# Recognizing a TNase-like protein with an antibody Fv

A surface that mixes nonpolar side chains with acidic and basic ones poses a double problem: a binder must cover the nonpolar groups while leaving each charge a partner or access to water. Here an antibody Fv meets such a site on a TNase-like domain-containing protein from a Candidatus Bathyarchaeota archaeon. All structures and binding outcomes below are computational predictions, not experimental measurements.

Target sequence: MRDLPRRATVVKVDDAATFIIRPNMAVKLAGIQAPPMGTEESRRAKAELERLLLRKKVEFETREWDRLGRSIAFVRIDGVDVNKAMEEFLESLRSESP

Starting Fv: VH: QVQLVESGGGVVQPGRSLRLSCAASGFTINDYTMHWVRQAPGKGLEWVAVMVRGVDLADYVDSVKGRFTISRDNSKNTLYLQMNRLRAEDTAVYYCARSLYYYGEDDESNPTQGMDVWGQGTTVTVSS VL: DIQMTQSPSSLSASVGDRVTITCRASQGINRALGWYQQKPGKAPKRLIYAANKLDSGVPSRFSGSGSGTEFTLTISSVQPEDFVTYYCLQLYDDPFTFGGGTKVEIK

The two are predicted to dock like this:
């Protein structure tokens, strides 16, 4: 019963869980909590999402909408789950913490 | 001519390593999502690993996670599968394949739709 | 993970018969399903992509249908070269998964 995936090119990454596909349109990775702003984890996680998505065409399926009407979505590139990849990356950062 | 050619298979003992190569010709390997698929003797096809086009994003079937690593060398137009700590159940013919992906400009264009080009396969036998 | 249940595992047919093979996905995969043919000793060959689109050079006797969780491959009039093995593959979500295969045998 899900809508077909939409496709868009990522023009900017705001944080480890949020990217921009055009002015005033943000998409959030469902199930991903960005690390607190200003931490090294936040910087590294944002950089990882940039590495994966920036200037790439992605597929996204909206799971729900937030209060601002932004899509909270499952995000894939060629069927490969970006949400899972970021979850694993964030987990690896936490295992490095002293 | 679009072609994939695997090499590097052989007979090895359990616990050893092998690296498979998949040389691409007729297209730029980085423009396509690449896969390894294996087939044990007398068995069906099993997807093993993927490397996403244009980015080093990969995933693996659970049975090989932590042991196998897929990688791509764009300068050689070649895909690799590094197979460590090989087990008897890894015995198979290993194929590389590319995914055909369609980005239409229409609403909700179809997702990437399958493995349109396959190599001939290379055989890995893991036995005592 | 998405399980693909392919049935039957084998079937017998005579030349000219209509053959139907099914795959069921454990969750919705939209149309991200392909059908592959494999002759003995050879690499698989794609027949159908996006559930119902015929690959270039594939005979029109092959057709695919379905969306969501249920998919079929139909051979309208099976020919001698069609007595081989067929697989479905989902490419909706990793890990990607093949069905168990269907061997089509001559009666």
């Amino acid at each position: 019963m899900r809508d077909l995936p939409r496709r868009a090119t990522v023009v900017k990454v705001d944080d480890a869980a949020t990217f921009i596909i055009r002015p005033n349109m943000a998409v959030k990775l469902a199930g991903i909590q960005a690390p607190p702003m200003g931490t090294e984890e936040s910087r590294r996680a944002k950089a990882e999402l940039e590495r994966l998505l920036l200037r790439k065409k992605v597929e996204f399926e909206t799971r729900e909408w937030d209060r601002l009407g932004r899509s909270i979505a499952f995000v894939r590139i060629d069927g490969v789950d970006v949400n899972k990849a970021m979850e694993e990356f964030l987990e690896s950062l936490r295992s490095e913490s002293p | 001519q679009v072609q994939l050619v695997e090499s590097g298979g052989g007979v090895v003992q359990p616990g050893r390593s092998l690296r498979l190569s998949c040389a691409a010709s007729g297209f730029t390997i980085n423009d396509y999502t690449m896969h390894w698929v294996r087939q044990a003797p007398g068995k069906g096809l099993e997807w093993v690993a993927v490397m996403v086009r244009g980015v080093d994003l990969a995933d693996y079937v659970d049975s090989v996670k932590g042991r196998f690593t897929i990688s791509r060398d764009n300068s050689k137009n070649t895909l690799y599968l590094q197979m460590n700590r090989l087990r008897a159940e890894d015995t198979a013919v290993y194929y590389c394949a590319r995914s055909l992906y369609y980005y239409g400009e229409d609403d909700e264009s179809n997702p990437t739709q399958g493995m349109d080009v396959w190599g001939q396969g290379t055989t890995v036998t893991v036995s005592s | 993970d998405i399980q693909m249940t392919q049935s039957p595992s084998s079937l017998s047919a005579s030349v000219g018969d209509r053959v139907t093979i099914t795959c069921r996905a454990s969750q919705g995969i939209n149309r991200a399903l392909g059908w592959y043919q494999q002759k003995p000793g050879k690499a698989p060959k794609r027949l159908i992509y996006a559930a119902n689109k015929l690959d270039s050079g594939v005979p029109s006797r092959f057709s695919g249908s379905g969306s969501g969780t249920e998919f079929t491959l139909t051979i309208s009039s099976v020919q001698p070269e069609d007595f081989v093995t067929y697989y479905c593959l989902q490419l909706y979500d990793d890990p990607f998964t093949f069905g168990g295969g269907t061997k089509v045998e001559i009666k």

Numbering runs sequentially along each chain. Each trial modifies the best design so far, called the template.

## Trial 1: light-chain F96N

The substitution is F to N at light-chain position 96, in CDR-L3, where the ring rests against target G79 and V80. The variant is predicted to engage the target far less strongly than the template. No reliable pose emerges, plausibly because a small amide cannot replace the ring's nonpolar surface.

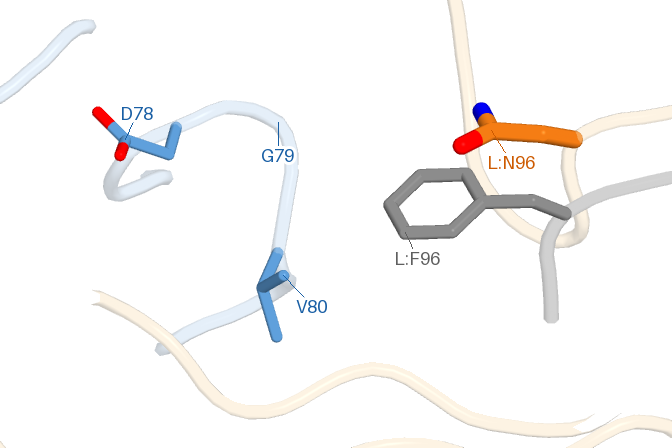
Light-chain F96N beside target D78, G79 and V80, with the old side chain gray, the new one orange and target residues blue. Throughout, dashed lines are the polar contacts of just the one model drawn; some don't hold up in repeat predictions, and the text doesn't count them.

## Trial 2: light-chain D94F

Light-chain position 94 changes from D to F. This CDR-L3 aspartate hydrogen-bonds to the target backbone at G79 and D81, touches V80 and pairs with K84, despite lying near D81's negative charge. Once the substitution is made, the modelled interaction is severely undermined. The pose becomes uncertain, suggesting that a ring cannot fit so near the target backbone.

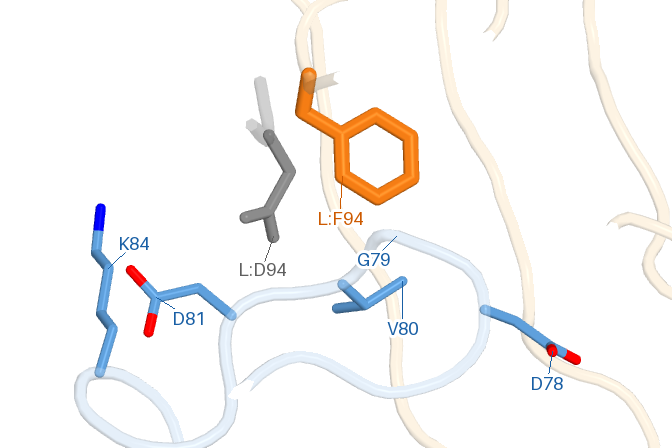
Light-chain D94F with target G79, V80, D81 and K84.

## Trial 3: heavy-chain P111E

Heavy-chain position 111, in CDR-H3, goes from P to E; the proline only grazes target R7 and E59. Computed binding is essentially unaltered, and the template stays. The glutamate finds no lasting partner, and small contact shifts elsewhere bring no net advantage.

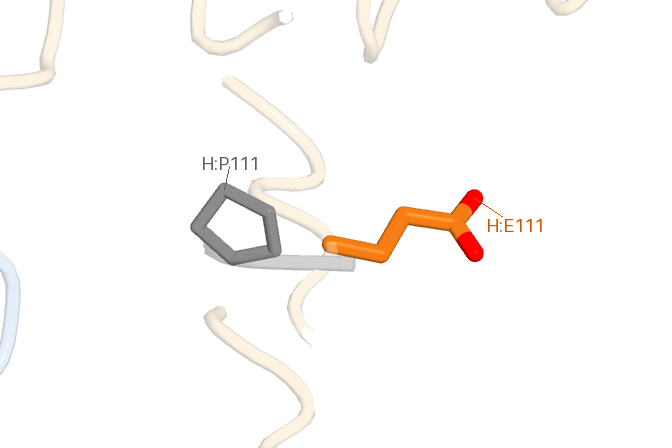
Heavy-chain P111E, with the old binder laid onto the new pose and no target residue near enough to draw.

## Trial 4: heavy-chain G54Y

The substitution is G to Y at heavy-chain position 54, a CDR-H2 residue that brushes target K56. It makes the Fv bind worse in the prediction. Tyrosine likewise only brushes K56, so the contacts do not explain the loss.

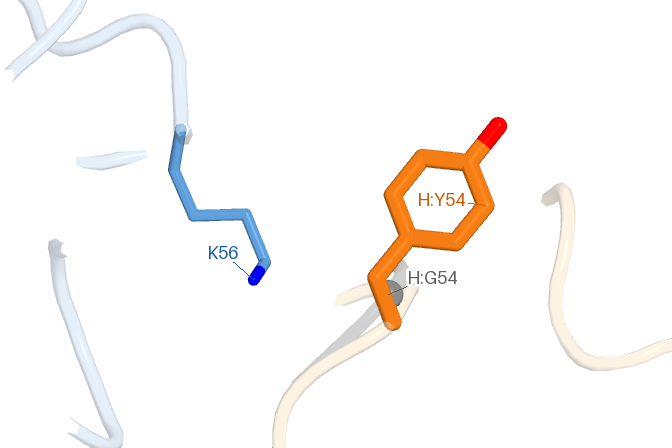
Heavy-chain G54Y near target K56.

## Trial 5: heavy-chain L57G

Heavy-chain position 57, in CDR-H2, changes from L to G. The leucine lies against target L52 and V80. The mutant is expected to bind far less avidly than the template. No dependable pose remains, probably because removing the side chain uncovers this nonpolar patch.

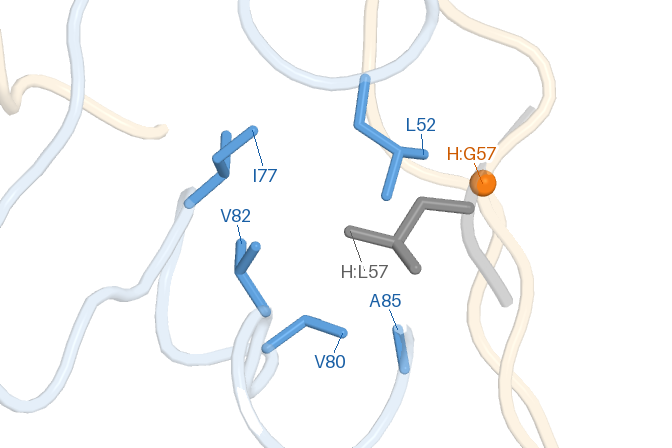
Heavy-chain L57G laid onto the template's pose, with target L52, I77 and V80.

## Trial 6: heavy-chain E108D and light-chain Y92F

This trial combines E to D at heavy-chain position 108 with Y to F at light-chain position 92. The CDR-H3 glutamate skims target R7; the CDR-L3 tyrosine hydrogen-bonds to target E61 and meets R76 through packing and a backbone hydrogen bond. The pair makes predicted binding little different and is not retained.

Heavy-chain D108 has no steady contact, light-chain F92 keeps only the R76 packing, and light-chain D94 loses its salt bridge to target K84. These polar contacts may therefore contribute little.

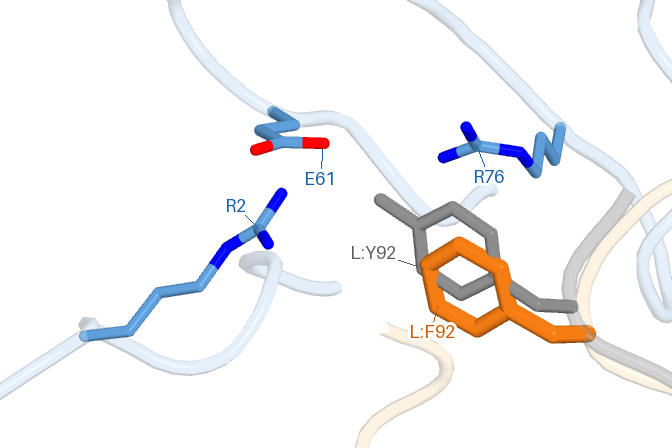
Light-chain Y92F with target R2, E61 and R76.

## Trial 7: heavy-chain V50M

Heavy-chain position 50, which contacts target V80 from CDR-H2, goes from V to M. The variant is predicted to engage the target much less strongly than the template. It cannot be placed reliably, perhaps because methionine is too long for the space.

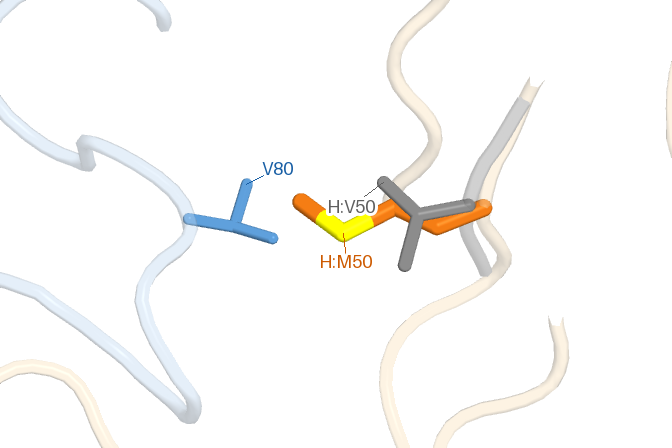
Heavy-chain V50M laid onto the template's pose, beside target V80.

## Trial 8: light-chain F96V

The substitution F to V at light-chain position 96 replaces the ring covering target G79 and V80. With it, the modelled interaction is greatly undermined, and no convincing pose appears. Since both valine and asparagine fail, the position seems to need the ring's breadth, beyond nonpolar character alone.

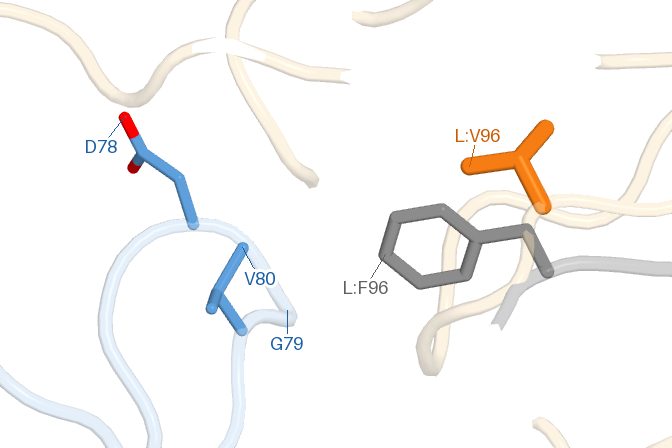
Light-chain F96V with target D78, G79 and V80.

## Trial 9: heavy-chain P111L

Heavy-chain position 111, at the fringe of target R7 and E59, changes from P to L. Computed binding is about the same, so the template stands. Leucine makes no persistent contact, although heavy-chain Y103 gains a hydrogen bond to the target D78 backbone. Tolerance of both glutamate and leucine suggests a peripheral position.

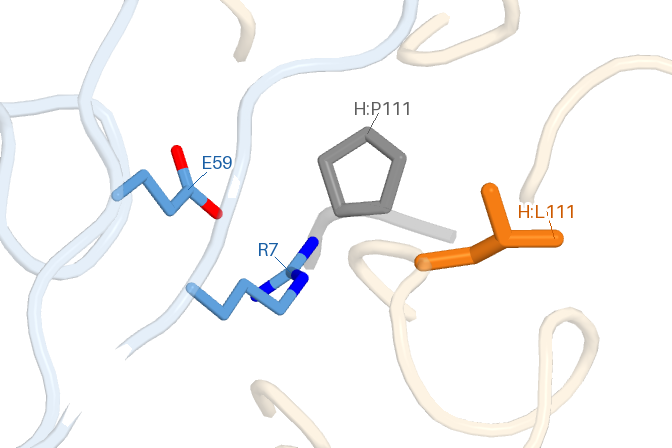
Heavy-chain P111L near target R7 and E59.

## Trial 10: heavy-chain V52Y

The substitution is V to Y at heavy-chain position 52, where CDR-H2 meets target I77 and V80. It makes the Fv bind far worse in the model. No trustworthy pose results; the large ring probably crowds a closely fitted contact.

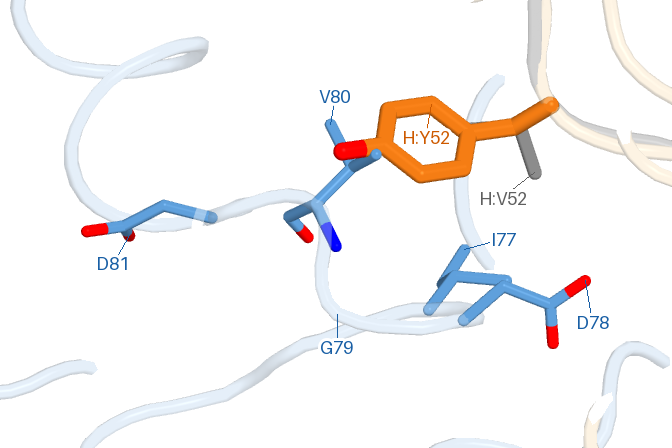
Heavy-chain V52Y laid onto the template's pose, with target I77 through D81.

## Trial 11: heavy-chain L57I

Heavy-chain position 57, nestled against target L52 and V80, goes from L to I. The mutant is expected to bind much less avidly than the template, and its pose is unresolved. Isoleucine matches leucine in size but branches nearer the backbone. Together with the glycine result, this suggests that both bulk and shape matter.

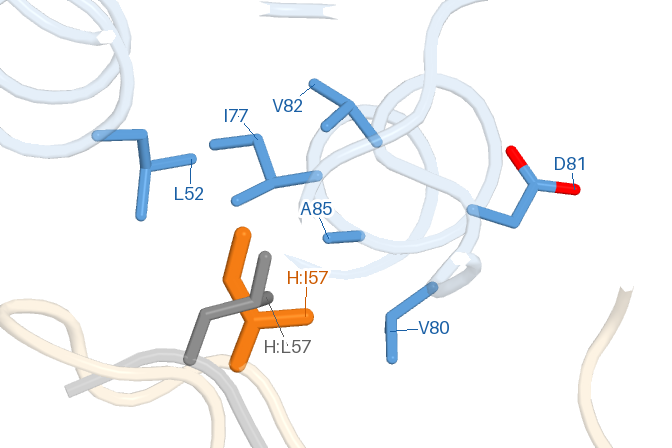
Heavy-chain L57I with target L52, I77 and V80.

## Trial 12: light-chain D94S

Light-chain position 94 changes from D to S. The aspartate holds the target backbone at G79 and D81, contacts V80 and sits near both K84 and acidic D81. The substitution makes predicted binding stronger, and this variant becomes the template.

Serine keeps both hydrogen bonds while giving up the V80 packing, the K84 salt bridge and the like-charge approach to D81. Heavy-chain L57 gains packing with target I77, as does light-chain D93 with R76, while heavy-chain T33 loses its packing with D78. A small neutral residue plausibly preserves the fit while relieving repulsion.

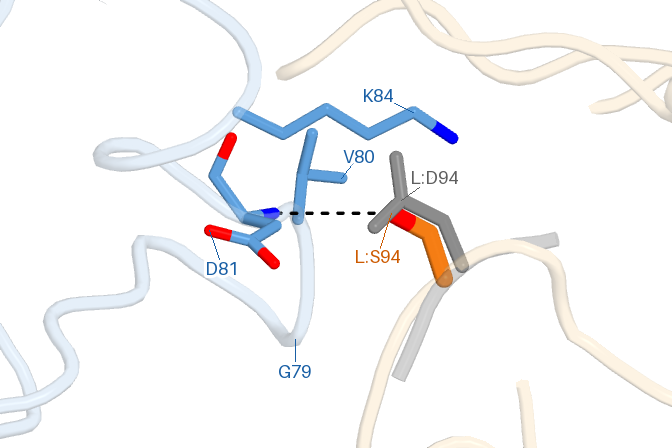
Light-chain D94S with target G79, V80, D81 and K84.

## Trial 13: heavy-chain Y101R and light-chain S94R

Here Y to R at heavy-chain position 101 accompanies S to R at light-chain position 94. The CDR-H3 tyrosine leans on target D78, and the serine bonds to the target backbone at G79 and D81. The variant is predicted to engage far less strongly than the template. No reliable pose forms despite the nearby acids. Crowding at position 94 is plausible, but either substitution could be responsible.

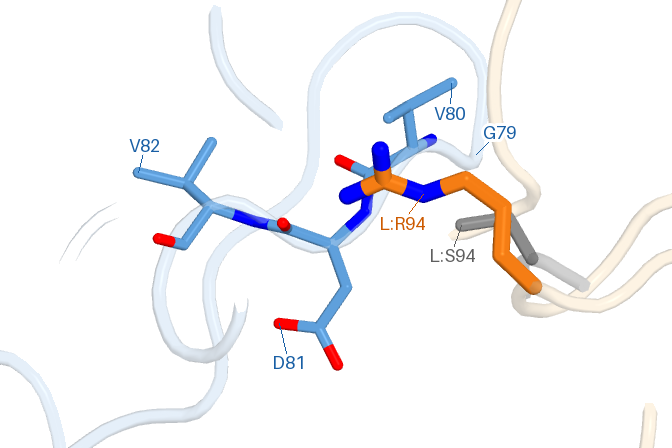
Light-chain S94R laid onto the template's pose, with target G79 through V82.

## Trial 14: heavy-chain Y103D

Heavy-chain position 103, in CDR-H3, goes from Y to D. The ring lies against target R7 and K57. Once the substitution is made, the modelled interaction is strengthened, giving a new template. Aspartate forms a salt bridge with R7 and a backbone hydrogen bond with K57, and heavy-chain Y102 gains a backbone hydrogen bond with R7. An acid probably complements this basic patch better than a ring does.

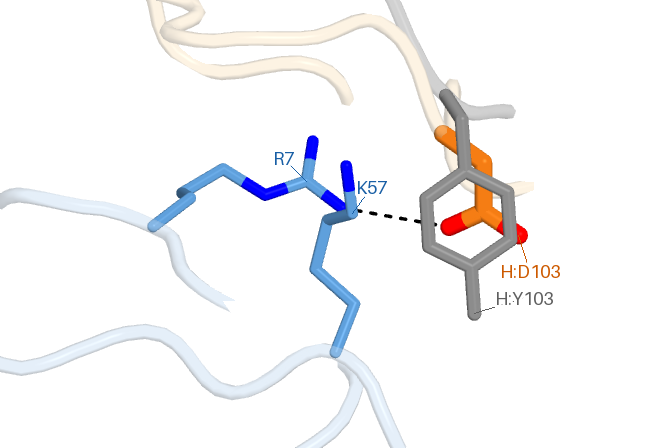
Heavy-chain Y103D with target R7 and K57.

## Trial 15: light-chain N30Y and Y92V

The light-chain substitutions are N to Y at position 30 and Y to V at position 92. In the template, the CDR-L1 asparagine scarcely reaches target P5, while the tyrosine bonds to target E61 and rests on R76. Computed binding is tighter, and both substitutions enter the template.

Light-chain Y30 spreads across target R2, D3, L4 and P5, hydrogen-bonding to R2 and the D3 backbone. Light-chain V92 makes only glancing contacts, while its neighbour D93 gains a salt bridge with target R2 and no longer sits close to D81. The broader coverage may explain the gain, though neither substitution is tested alone.

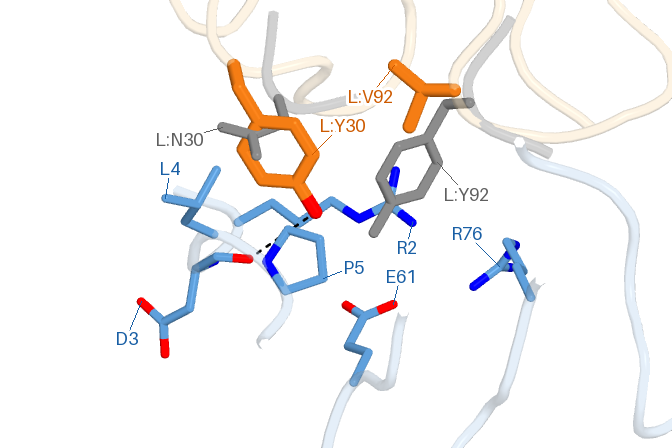
Light-chain N30Y and Y92V with target R2 through P5, E61 and R76.

## Trial 16: light-chain S94I

The substitution is S to I at light-chain position 94, whose two hydrogen bonds now both reach the target G79 backbone. It makes the Fv bind far worse in the prediction. Isoleucine touches target V80 but loses both bonds, and light-chain D93 and F96 lose their packing with target R76 and V80, respectively. As with phenylalanine, and possibly arginine, bulk seems to disrupt the close backbone approach.

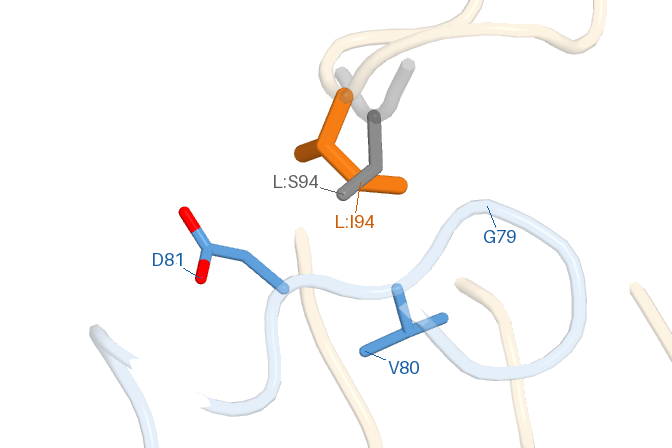
Light-chain S94I with target G79, V80 and D81.

## What the target asks of a binder

The best design comes from trial 15 and carries heavy-chain Y103D with light-chain N30Y, Y92V and D94S. Its predicted binding is far better than that of the starting Fv, and its interface is modelled with confidence.

Final Fv: VH: QVQLVESGGGVVQPGRSLRLSCAASGFTINDYTMHWVRQAPGKGLEWVAVMVRGVDLADYVDSVKGRFTISRDNSKNTLYLQMNRLRAEDTAVYYCARSLYYDGEDDESNPTQGMDVWGQGTTVTVSS VL: DIQMTQSPSSLSASVGDRVTITCRASQGIYRALGWYQQKPGKAPKRLIYAANKLDSGVPSRFSGSGSGTEFTLTISSVQPEDFVTYYCLQLVDSPFTFGGGTKVEIK

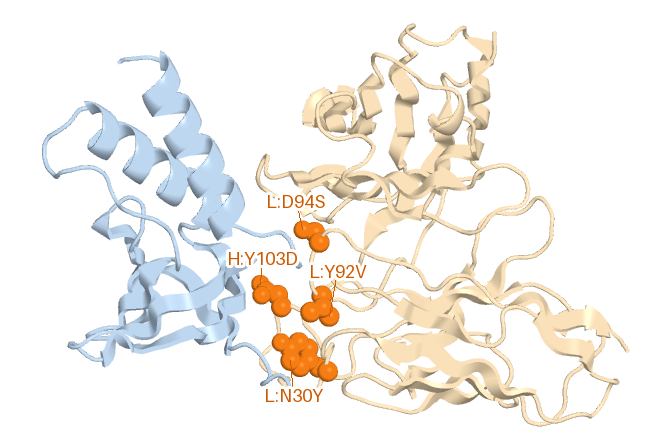
The final complex, with the target pale blue, the binder pale orange and side chains that differ from the start as orange spheres.

The predictions favor a closely fitted nonpolar cover over target L52, I77, G79 and V80: valines at heavy-chain 50 and 52, leucine at heavy-chain 57 and phenylalanine at light-chain 96. Alongside it, heavy-chain T33, R53 and Y101 hold target D78, and light-chain 94 does best as a small, neutral residue that hydrogen-bonds to the target backbone.

At the edges, they favor an acid at heavy-chain 103 near target R7 and K57, although its salt bridge is absent from the final model, and light-chain Y30 along target R2 to P5, paired with light-chain V92. They disfavor bulk at light-chain 94, tyrosine at heavy-chain 54, and shrinking, enlarging or rebranching the central nonpolar side chains.